A cysteine near the end of the target's last helix marks the binding site, where it forms a hydrophobic patch with neighboring leucines, bordered by lysines and a glutamate. The target is a bacterial hemoglobin from Aquificaceae, and the binder is a helical minibinder of 83 residues. Structures and outcomes alike are computational: a prediction, not an assay, decides how each variant ranks.

Target sequence: MSPEARLNIIKSIPFLQSYGERLTSRMYEILFEGNPELKSMFESDDSTKLAGALLAFAQNLERLNVLEPALNKMALSHVEAGVKPEHYEKVWDALYKAMTEFGISNEIIEAWKEAYYFLAELLIKKEEKLYTCLATSS

Starting binder sequence: SDLSKATKKALKKGLKFLKKGKYDDAADVFIDIIDDFSDDLKDKLKKLLLKMPNTKGVQRILLAEVVAQDDDNLEEVKKFLFQ

This is the structural model for those sequences.
């Protein structure tokens, strides 16, 4: 992750502390408007959980290894819910739209895009391992 | 002295659920604490679970082991899930 992206993630901490849950609630509304079939994969408190996860990520950029247990739990939950790699782009699109509605600068949005796909790659790798474990061999 | 007091309490609770055959309740407990386990404790738990019925709850704990460890677990868990 680039040094400029790190600084812009850190700059977003006060916003996430004040508005993070509103942002993620709006993201889920947008996601489900465009992808109603995904509603069954999510719980009512997921916007609160995601807002907390975004804040924790921003606060731990120097120590990302401390997030590993949370990423493991997320990967397990995602596999249980049937999350696939193609769903990650749909979630990003919804988050991008929500951030734009909130007036978040393009510089901050680009930093979060870099962070999002960094985390998505880690999660997809963990989820791939779990799906391989669950799949019949060919 | 490697596990926190809270983790030791949760471990005891999870093992109690396993003994009662409450495998989903056990999984809810173990998933929260398994990343805190030493490699030795993870291995002991895996050996215990591989002797249990192939239920959703047992599968969930074994999958948590897989994601919490390097790939050494993968083949044993695959055999359990399909046989």
């Amino acid at each position: 992750m680039s040094p400029e992206a790190r600084l812009n993630i850190i700059k977003s901490i006060p916003f996430l502390q004040s508005y993070g849950e509103r942002l993620t609630s709006r993201m889920y509304e947008i996601l489900f408007e465009g992808n109603p079939e995904l509603k069954s994969m999510f719980e009512s408190d997921d916007s609160t959980k995601l807002a907390g996860a975004l804040l924790a990520f921003a606060q731990n950029l120097e120590r990302l290894n401390v997030l590993e247990p949370a990423l493991n739990k997320m990967a397990l939950s995602h596999v249980e819910a049937g999350v696939k790699p193609e769903h990650y782009e749909k979630v990003w699109d919804a988050l991008y739209k929500a951030m734009t509605e909130f007036g978040i600068s393009n510089e901050i949005i680009e930093a979060w895009k870099e962070a999002y796909y960094f985390l998505a790659e880690l999660l997809i790798k963990k989820e791939e391992k779990l799906y391989t474990c669950l799949a019949t061999s060919s | 002295s490697d596990l926190s007091k809270a983790t030791k309490k949760a471990l005891k609770k999870g093992l109690k659920f396993l003994k009662k055959g409450k495998y989903d309740d056990a999984a809810d407990v173990f998933i929260d604490i398994i990343d805190d386990f030493s490699d030795d404790l993870k291995d002991k738990l895996k050996k215990l679970l591989l002797k249990m019925p192939n239920t959703k709850g047992v599968q969930r704990i074994l999958l948590a082991e897989v994601v919490a460890q390097d790939d050494d677990n993968l083949e044993e868990v695959k055999k359990f899930l399909f046989q």

In the starting complex, binder helix 4 lays Leu63, Val66 and Val67 around target Leu130, while binder helix 5 gathers around target Cys133 and Leu134. Binder Asp32, Arg60 and Asp71 form salt bridges with target Lys73, Glu80 and Lys129, respectively, and binder Asp35 hydrogen-bonds to target Asn72. Each trial makes one edit to the template, meaning the best design so far, and is compared with it.

Trial 1 makes the edit Val66Trp in helix 4, and the modelled interface deteriorates sharply. In the template, Val66 rests against target Lys129 and Leu130 and shares a backbone hydrogen bond with Lys129. The variant cannot be placed reliably on the target, so its contacts are unknown. The large indole ring probably does not fit where the helix lies this close to its partner.

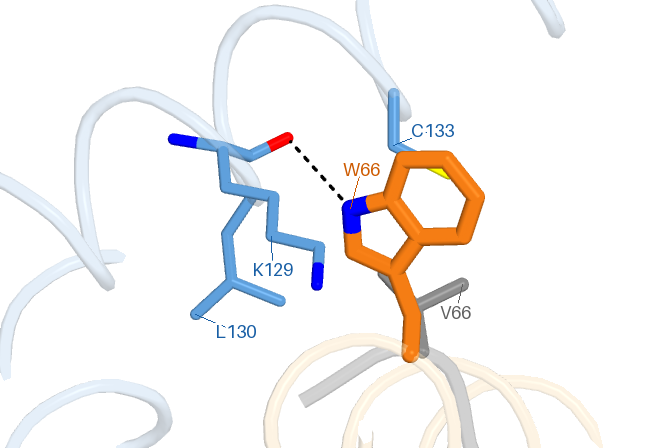
Val66Trp near target Lys129, Leu130 and Cys133, with the old side chain in gray, the new one in orange and target residues in blue. These views use one predicted model apiece and draw its polar contacts as dashes; the discussion ignores those that don't recur across predictions.

Trial 2, Lys78Met in helix 5, ranks lower than the template. The lysine lies against target Thr132 and Cys133, whereas the methionine variant has no dependable bound arrangement. Methionine keeps a long, flexible chain but lacks the charged tip, which suggests that lysine contributes more than packing, although it forms no salt bridge with the target.

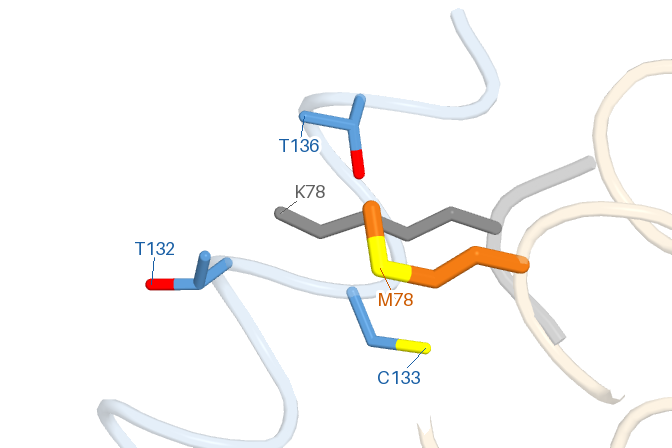
Lys78Met beside target Thr132, Cys133 and Thr136.

With Leu63Asn in helix 4, trial 3 is predicted to bind much more weakly. Leu63 sits in the hydrophobic patch, touching target Leu130, Cys133 and Leu134. With asparagine, the binder's placement becomes uncertain. A short polar amide would cover less of this surface and give up water with few hydrogen bonds in return, a likely reason for the loss.

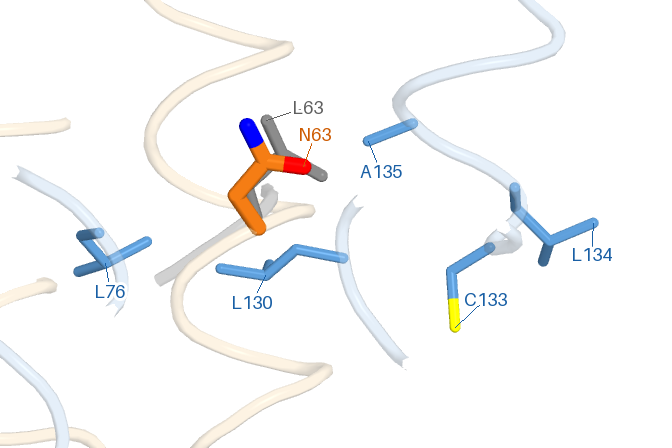
Leu63Asn among target Leu76, Leu130, Cys133 and Leu134.

Trial 4 introduces Asp71Tyr in the loop after helix 4, and predicted affinity decreases. The aspartate pairs with target Lys129 in a salt bridge that a neutral tyrosine cannot form. Losing that attraction may account for the result, but the variant's position is too uncertain to show what the ring does instead.

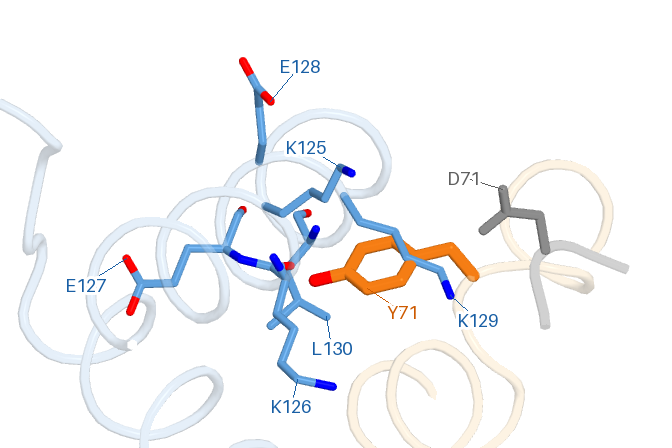
Asp71Tyr, with the variant laid onto the earlier design's pose, near the target stretch from Lys125 to Leu130.

Trial 5 places Glu65Tyr in helix 4, and the modelled interface improves. Neither the glutamate nor the tyrosine makes steady contact with the target. Elsewhere, binder Leu74 gains packing against target Lys129, and binder Leu63 loses its contact with target Cys133. These shifts do not clearly explain the gain, which may come indirectly from how the helix is supported or seated. Glu65Tyr is carried forward into the template.

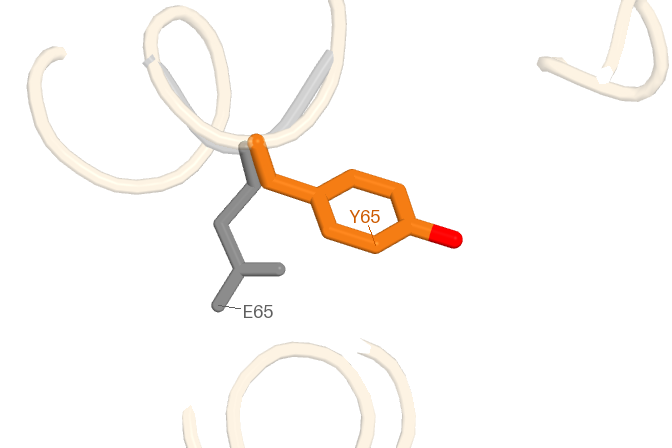
Glu65Tyr, with no target residue close enough to be drawn.

In trial 6, Asp35Lys in helix 2 is expected to hurt binding. Asp35 leans on target Pro69 and hydrogen-bonds to target Asn72. Lysine keeps the proline contact but loses the hydrogen bond. A short carboxylate seems well placed to accept a bond from the asparagine amide, a role that a longer, positively charged donor cannot fill.

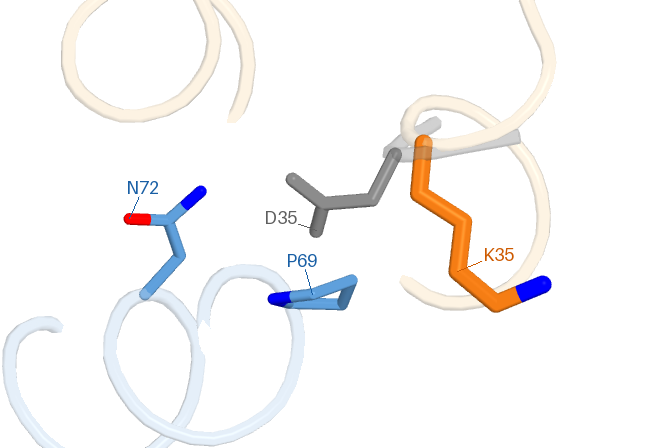
Asp35Lys next to target Pro69 and Asn72.

Trial 7 makes the edit Arg60Lys in helix 4, and the variant ranks lower. Both side chains form a salt bridge with target Glu80, and binder Leu63 even regains its contact with target Cys133, so no lost contact accounts for the result. Arginine's longer reach and flat guanidinium group may give a better geometry against the carboxylate than lysine's amine does.

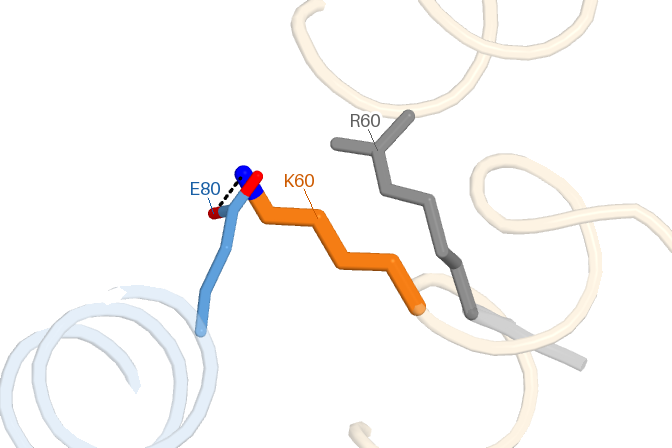
Arg60Lys opposite target Glu80.

In trial 8, the edit is Lys78Leu, and predicted affinity decreases steeply. In this template the lysine lies against target Cys133, while the leucine variant finds no well-defined position on the target. As with methionine, a more hydrophobic side chain brings no benefit. The position may need a flexible chain that ends in a charged group suited to solvent.

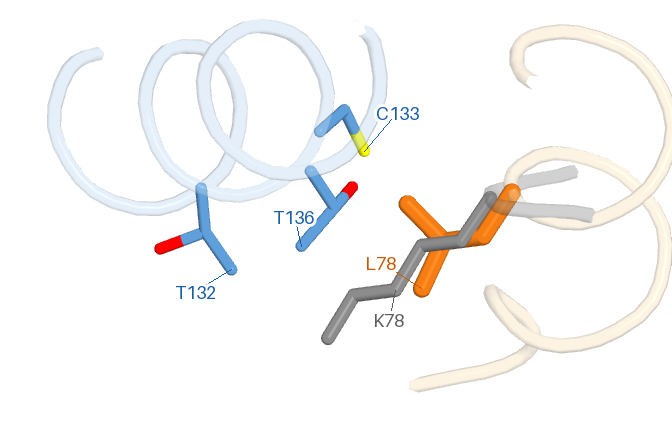
Lys78Leu near target Thr132, Cys133 and Thr136.

Trial 9, Asp35Arg, ranks far lower than the template. The aspartate's contacts with target Pro69 and Asn72 give way to a complex too uncertain to interpret. Both positive residues tried here fare poorly, consistent with a need for a short hydrogen-bond acceptor. Repulsion from nearby target Lys73 could add to the cost.

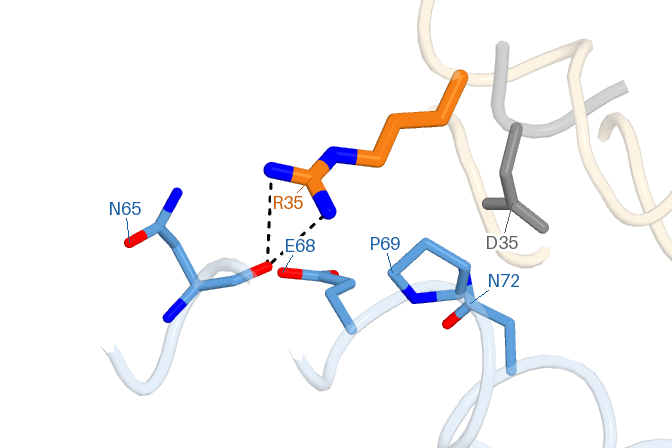
Arginine in place of binder Asp35 (Asp35Arg), with target Asn65, Glu68, Pro69 and Asn72.

With Leu74His in the loop before helix 5, trial 10 is predicted to bind more tightly. The leucine packs against target Lys129 and Cys133, and the histidine only grazes them. Lighter contact does not by itself explain a gain. One possibility is that a more polar residue suits this loop at the rim of the interface. Leu74His joins Glu65Tyr in the template.

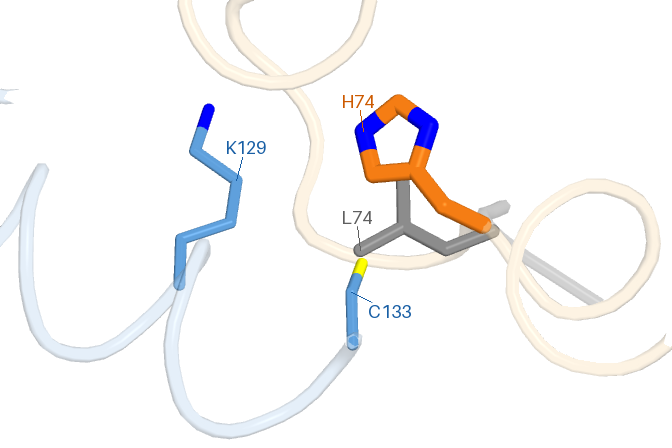
Leu74His beside target Lys129 and Cys133.

Trial 11 introduces Asp35Val, and the modelled interface deteriorates. Valine still touches target Pro69, but its side chain cannot hydrogen-bond to target Asn72. Because valine is small and uncharged, bulk and positive charge cannot be the whole explanation for the losses at this position. The common factor is removal of the carboxylate.

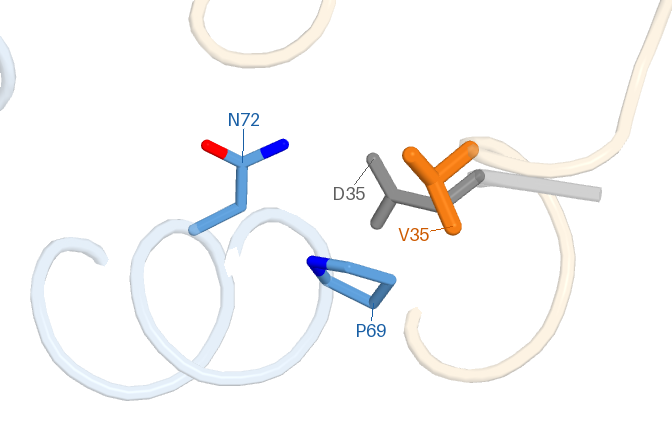
Asp35Val near target Pro69 and Asn72.

In trial 12, Lys78Phe is expected to hurt binding severely. The lysine now only brushes target Thr132, Cys133 and Ala135, yet replacing it with phenylalanine leaves the binder without a reliable placement. Such light contacts do not explain so large a loss, and the lysine's charge or flexibility may matter more than the surface it covers.

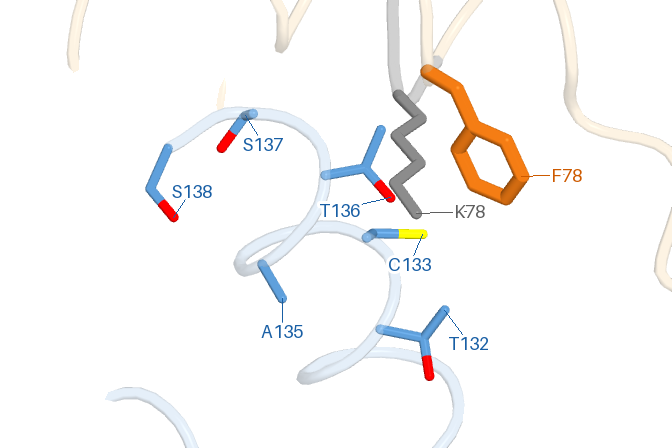
Lys78Phe alongside target Thr132, Cys133 and the tail from Ala135 to Ser138.

Trial 13 makes the edit Lys78Tyr, and the variant is predicted to bind far more weakly. The tyrosine settles against target Cys133, replacing the lysine's faint contacts with target Thr132, Cys133 and Ala135. Packing on the cysteine therefore appears insufficient, and a hydroxyl on a rigid ring seems a poor substitute for a mobile, charged amine.

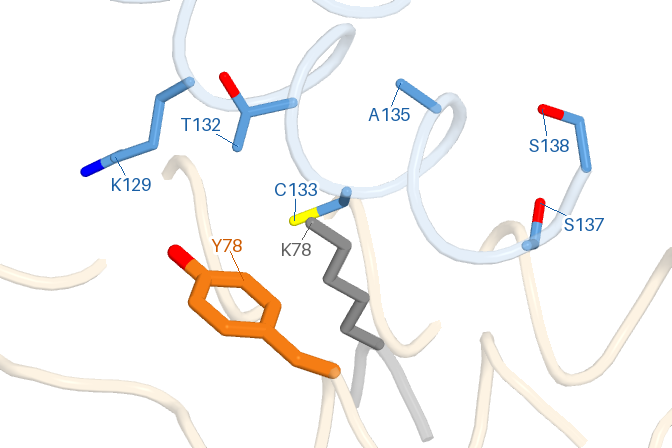
Lys78Tyr with target Lys129, Thr132, Cys133 and Ala135.

Trial 14, Leu63Arg, makes the modelled interface deteriorate markedly. The leucine nestles against target Leu130 and Leu134, and no trustworthy arrangement emerges for the arginine variant. Burying a charge between these leucines would be costly. Together with the asparagine result, this suggests that the position needs a nonpolar side chain, since both a short polar one and a long charged one fare badly.

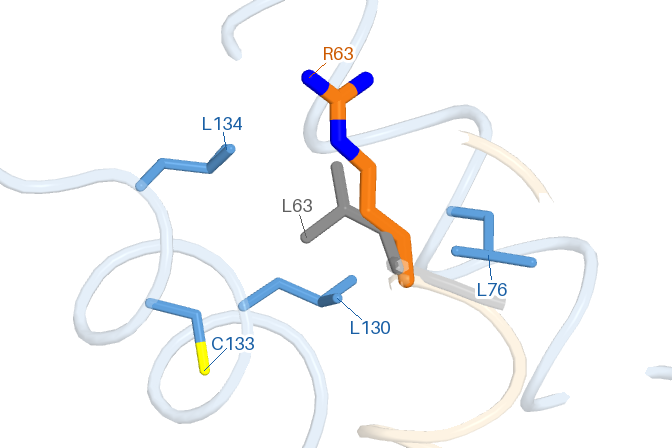
Leu63Arg among target Leu76, Leu130, Cys133 and Leu134.

Trial 15 places Phe82Ala near the end of helix 5, and predicted affinity increases. The phenylalanine, which reaches target Leu134, Ala135 and Thr136 in the starting design, rests only on Thr136 in this template. Alanine makes just a glancing contact there. The ring may offer little against this polar loop residue, and removing it may let the helix end sit more easily, though the contacts do not establish this. Phe82Ala is carried forward.

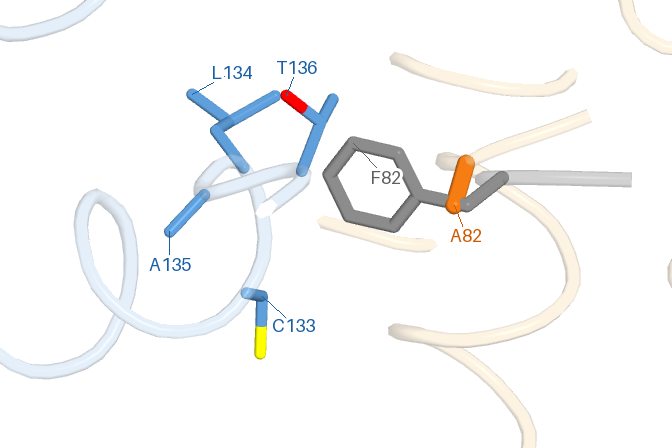
Phe82Ala near target Cys133, Leu134, Ala135 and Thr136.

Trial 16 applies Lys78Phe to the template that now carries Ala82, and it ranks lower. The lysine contacts target Cys133, and the phenylalanine touches both Cys133 and Ala135. The penalty is smaller than in trial 12, possibly because the alanine one helical turn away leaves more room. Even so, the added packing does not appear to make up for the lysine.

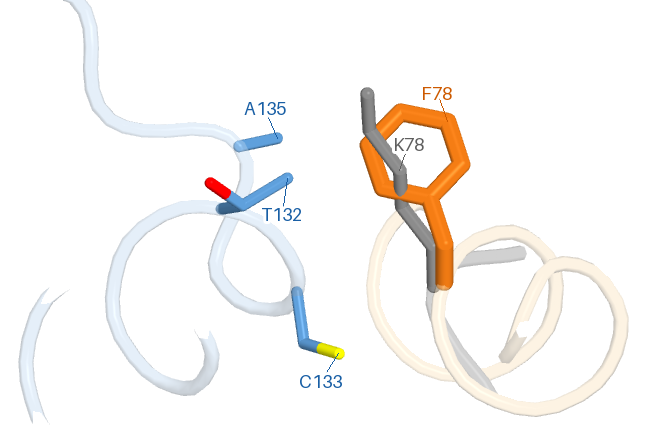
Lys78Phe beside target Thr132, Cys133 and Ala135.

Trial 17 repeats Asp35Val on the current template, and the variant is predicted to bind more weakly. Once more, the contact with target Pro69 survives and the hydrogen bond to target Asn72 disappears. The same result on two templates strengthens the inference that this polar interaction matters.

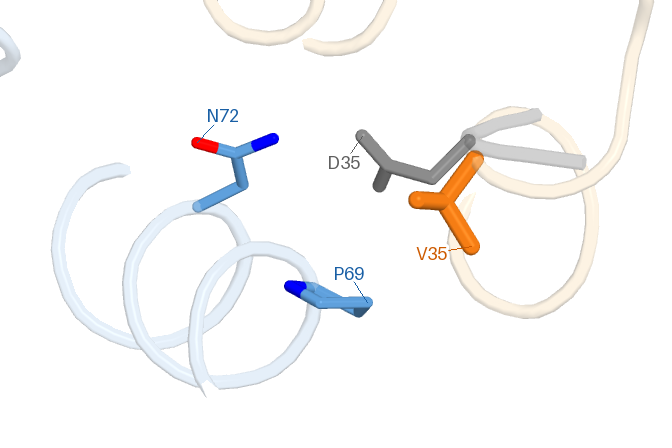
Asp35Val next to target Pro69 and Asn72.

The best design overall is the variant from trial 15, which carries Glu65Tyr, Leu74His and Phe82Ala. It ranks far higher than the starting design, and its interface is predicted with confidence.

Final binder sequence: SDLSKATKKALKKGLKFLKKGKYDDAADVFIDIIDDFSDDLKDKLKKLLLKMPNTKGVQRILLAYVVAQDDDNHEEVKKFLAQ

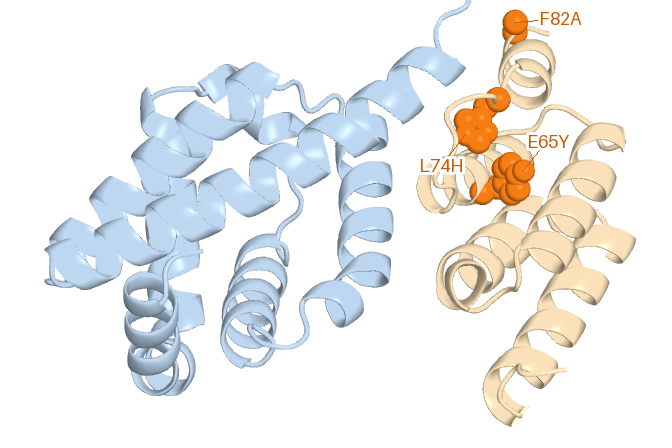
The whole final complex, with the target in pale blue, the binder in pale orange and the side chains changed by Glu65Tyr, Leu74His and Phe82Ala as orange spheres.

Against this target, the predictions favor a center of aliphatic side chains. Binder Leu63 covers target Leu130 and Leu134, binder Val66 fits against target Lys129, Leu130 and Cys133, and binder Val67 meets target Asn72, Leu76, Lys126 and Leu130. Binder Leu81 adds packing on target Cys133. Position 63 appears to need a hydrophobic residue and position 66 a compact one, while the roles of Val67 and Leu81 rest on modelled contacts alone.

Around that center, the predictions favor particular polar residues: aspartate at binder position 35 for target Asn72, arginine over lysine at 60 for target Glu80, and lysine at 78 beside target Cys133. The salt bridge from binder Asp32 to target Lys73 and the backbone hydrogen bond between binder Gln69 and target Lys129 persist, though no edit tests them. Aspartate is preferred to tyrosine at binder position 71, even though its salt bridge is not among the final contacts.

The edits to avoid, by these predictions, are polar or charged residues at binder position 63, a bulky ring at 66, loss of the carboxylate at 35, and hydrophobic or aromatic replacements at 78. The favored changes lie at or beyond the edge of the interface: tyrosine at 65, histidine at 74 and a small alanine at 82, none of which presses closely on the target.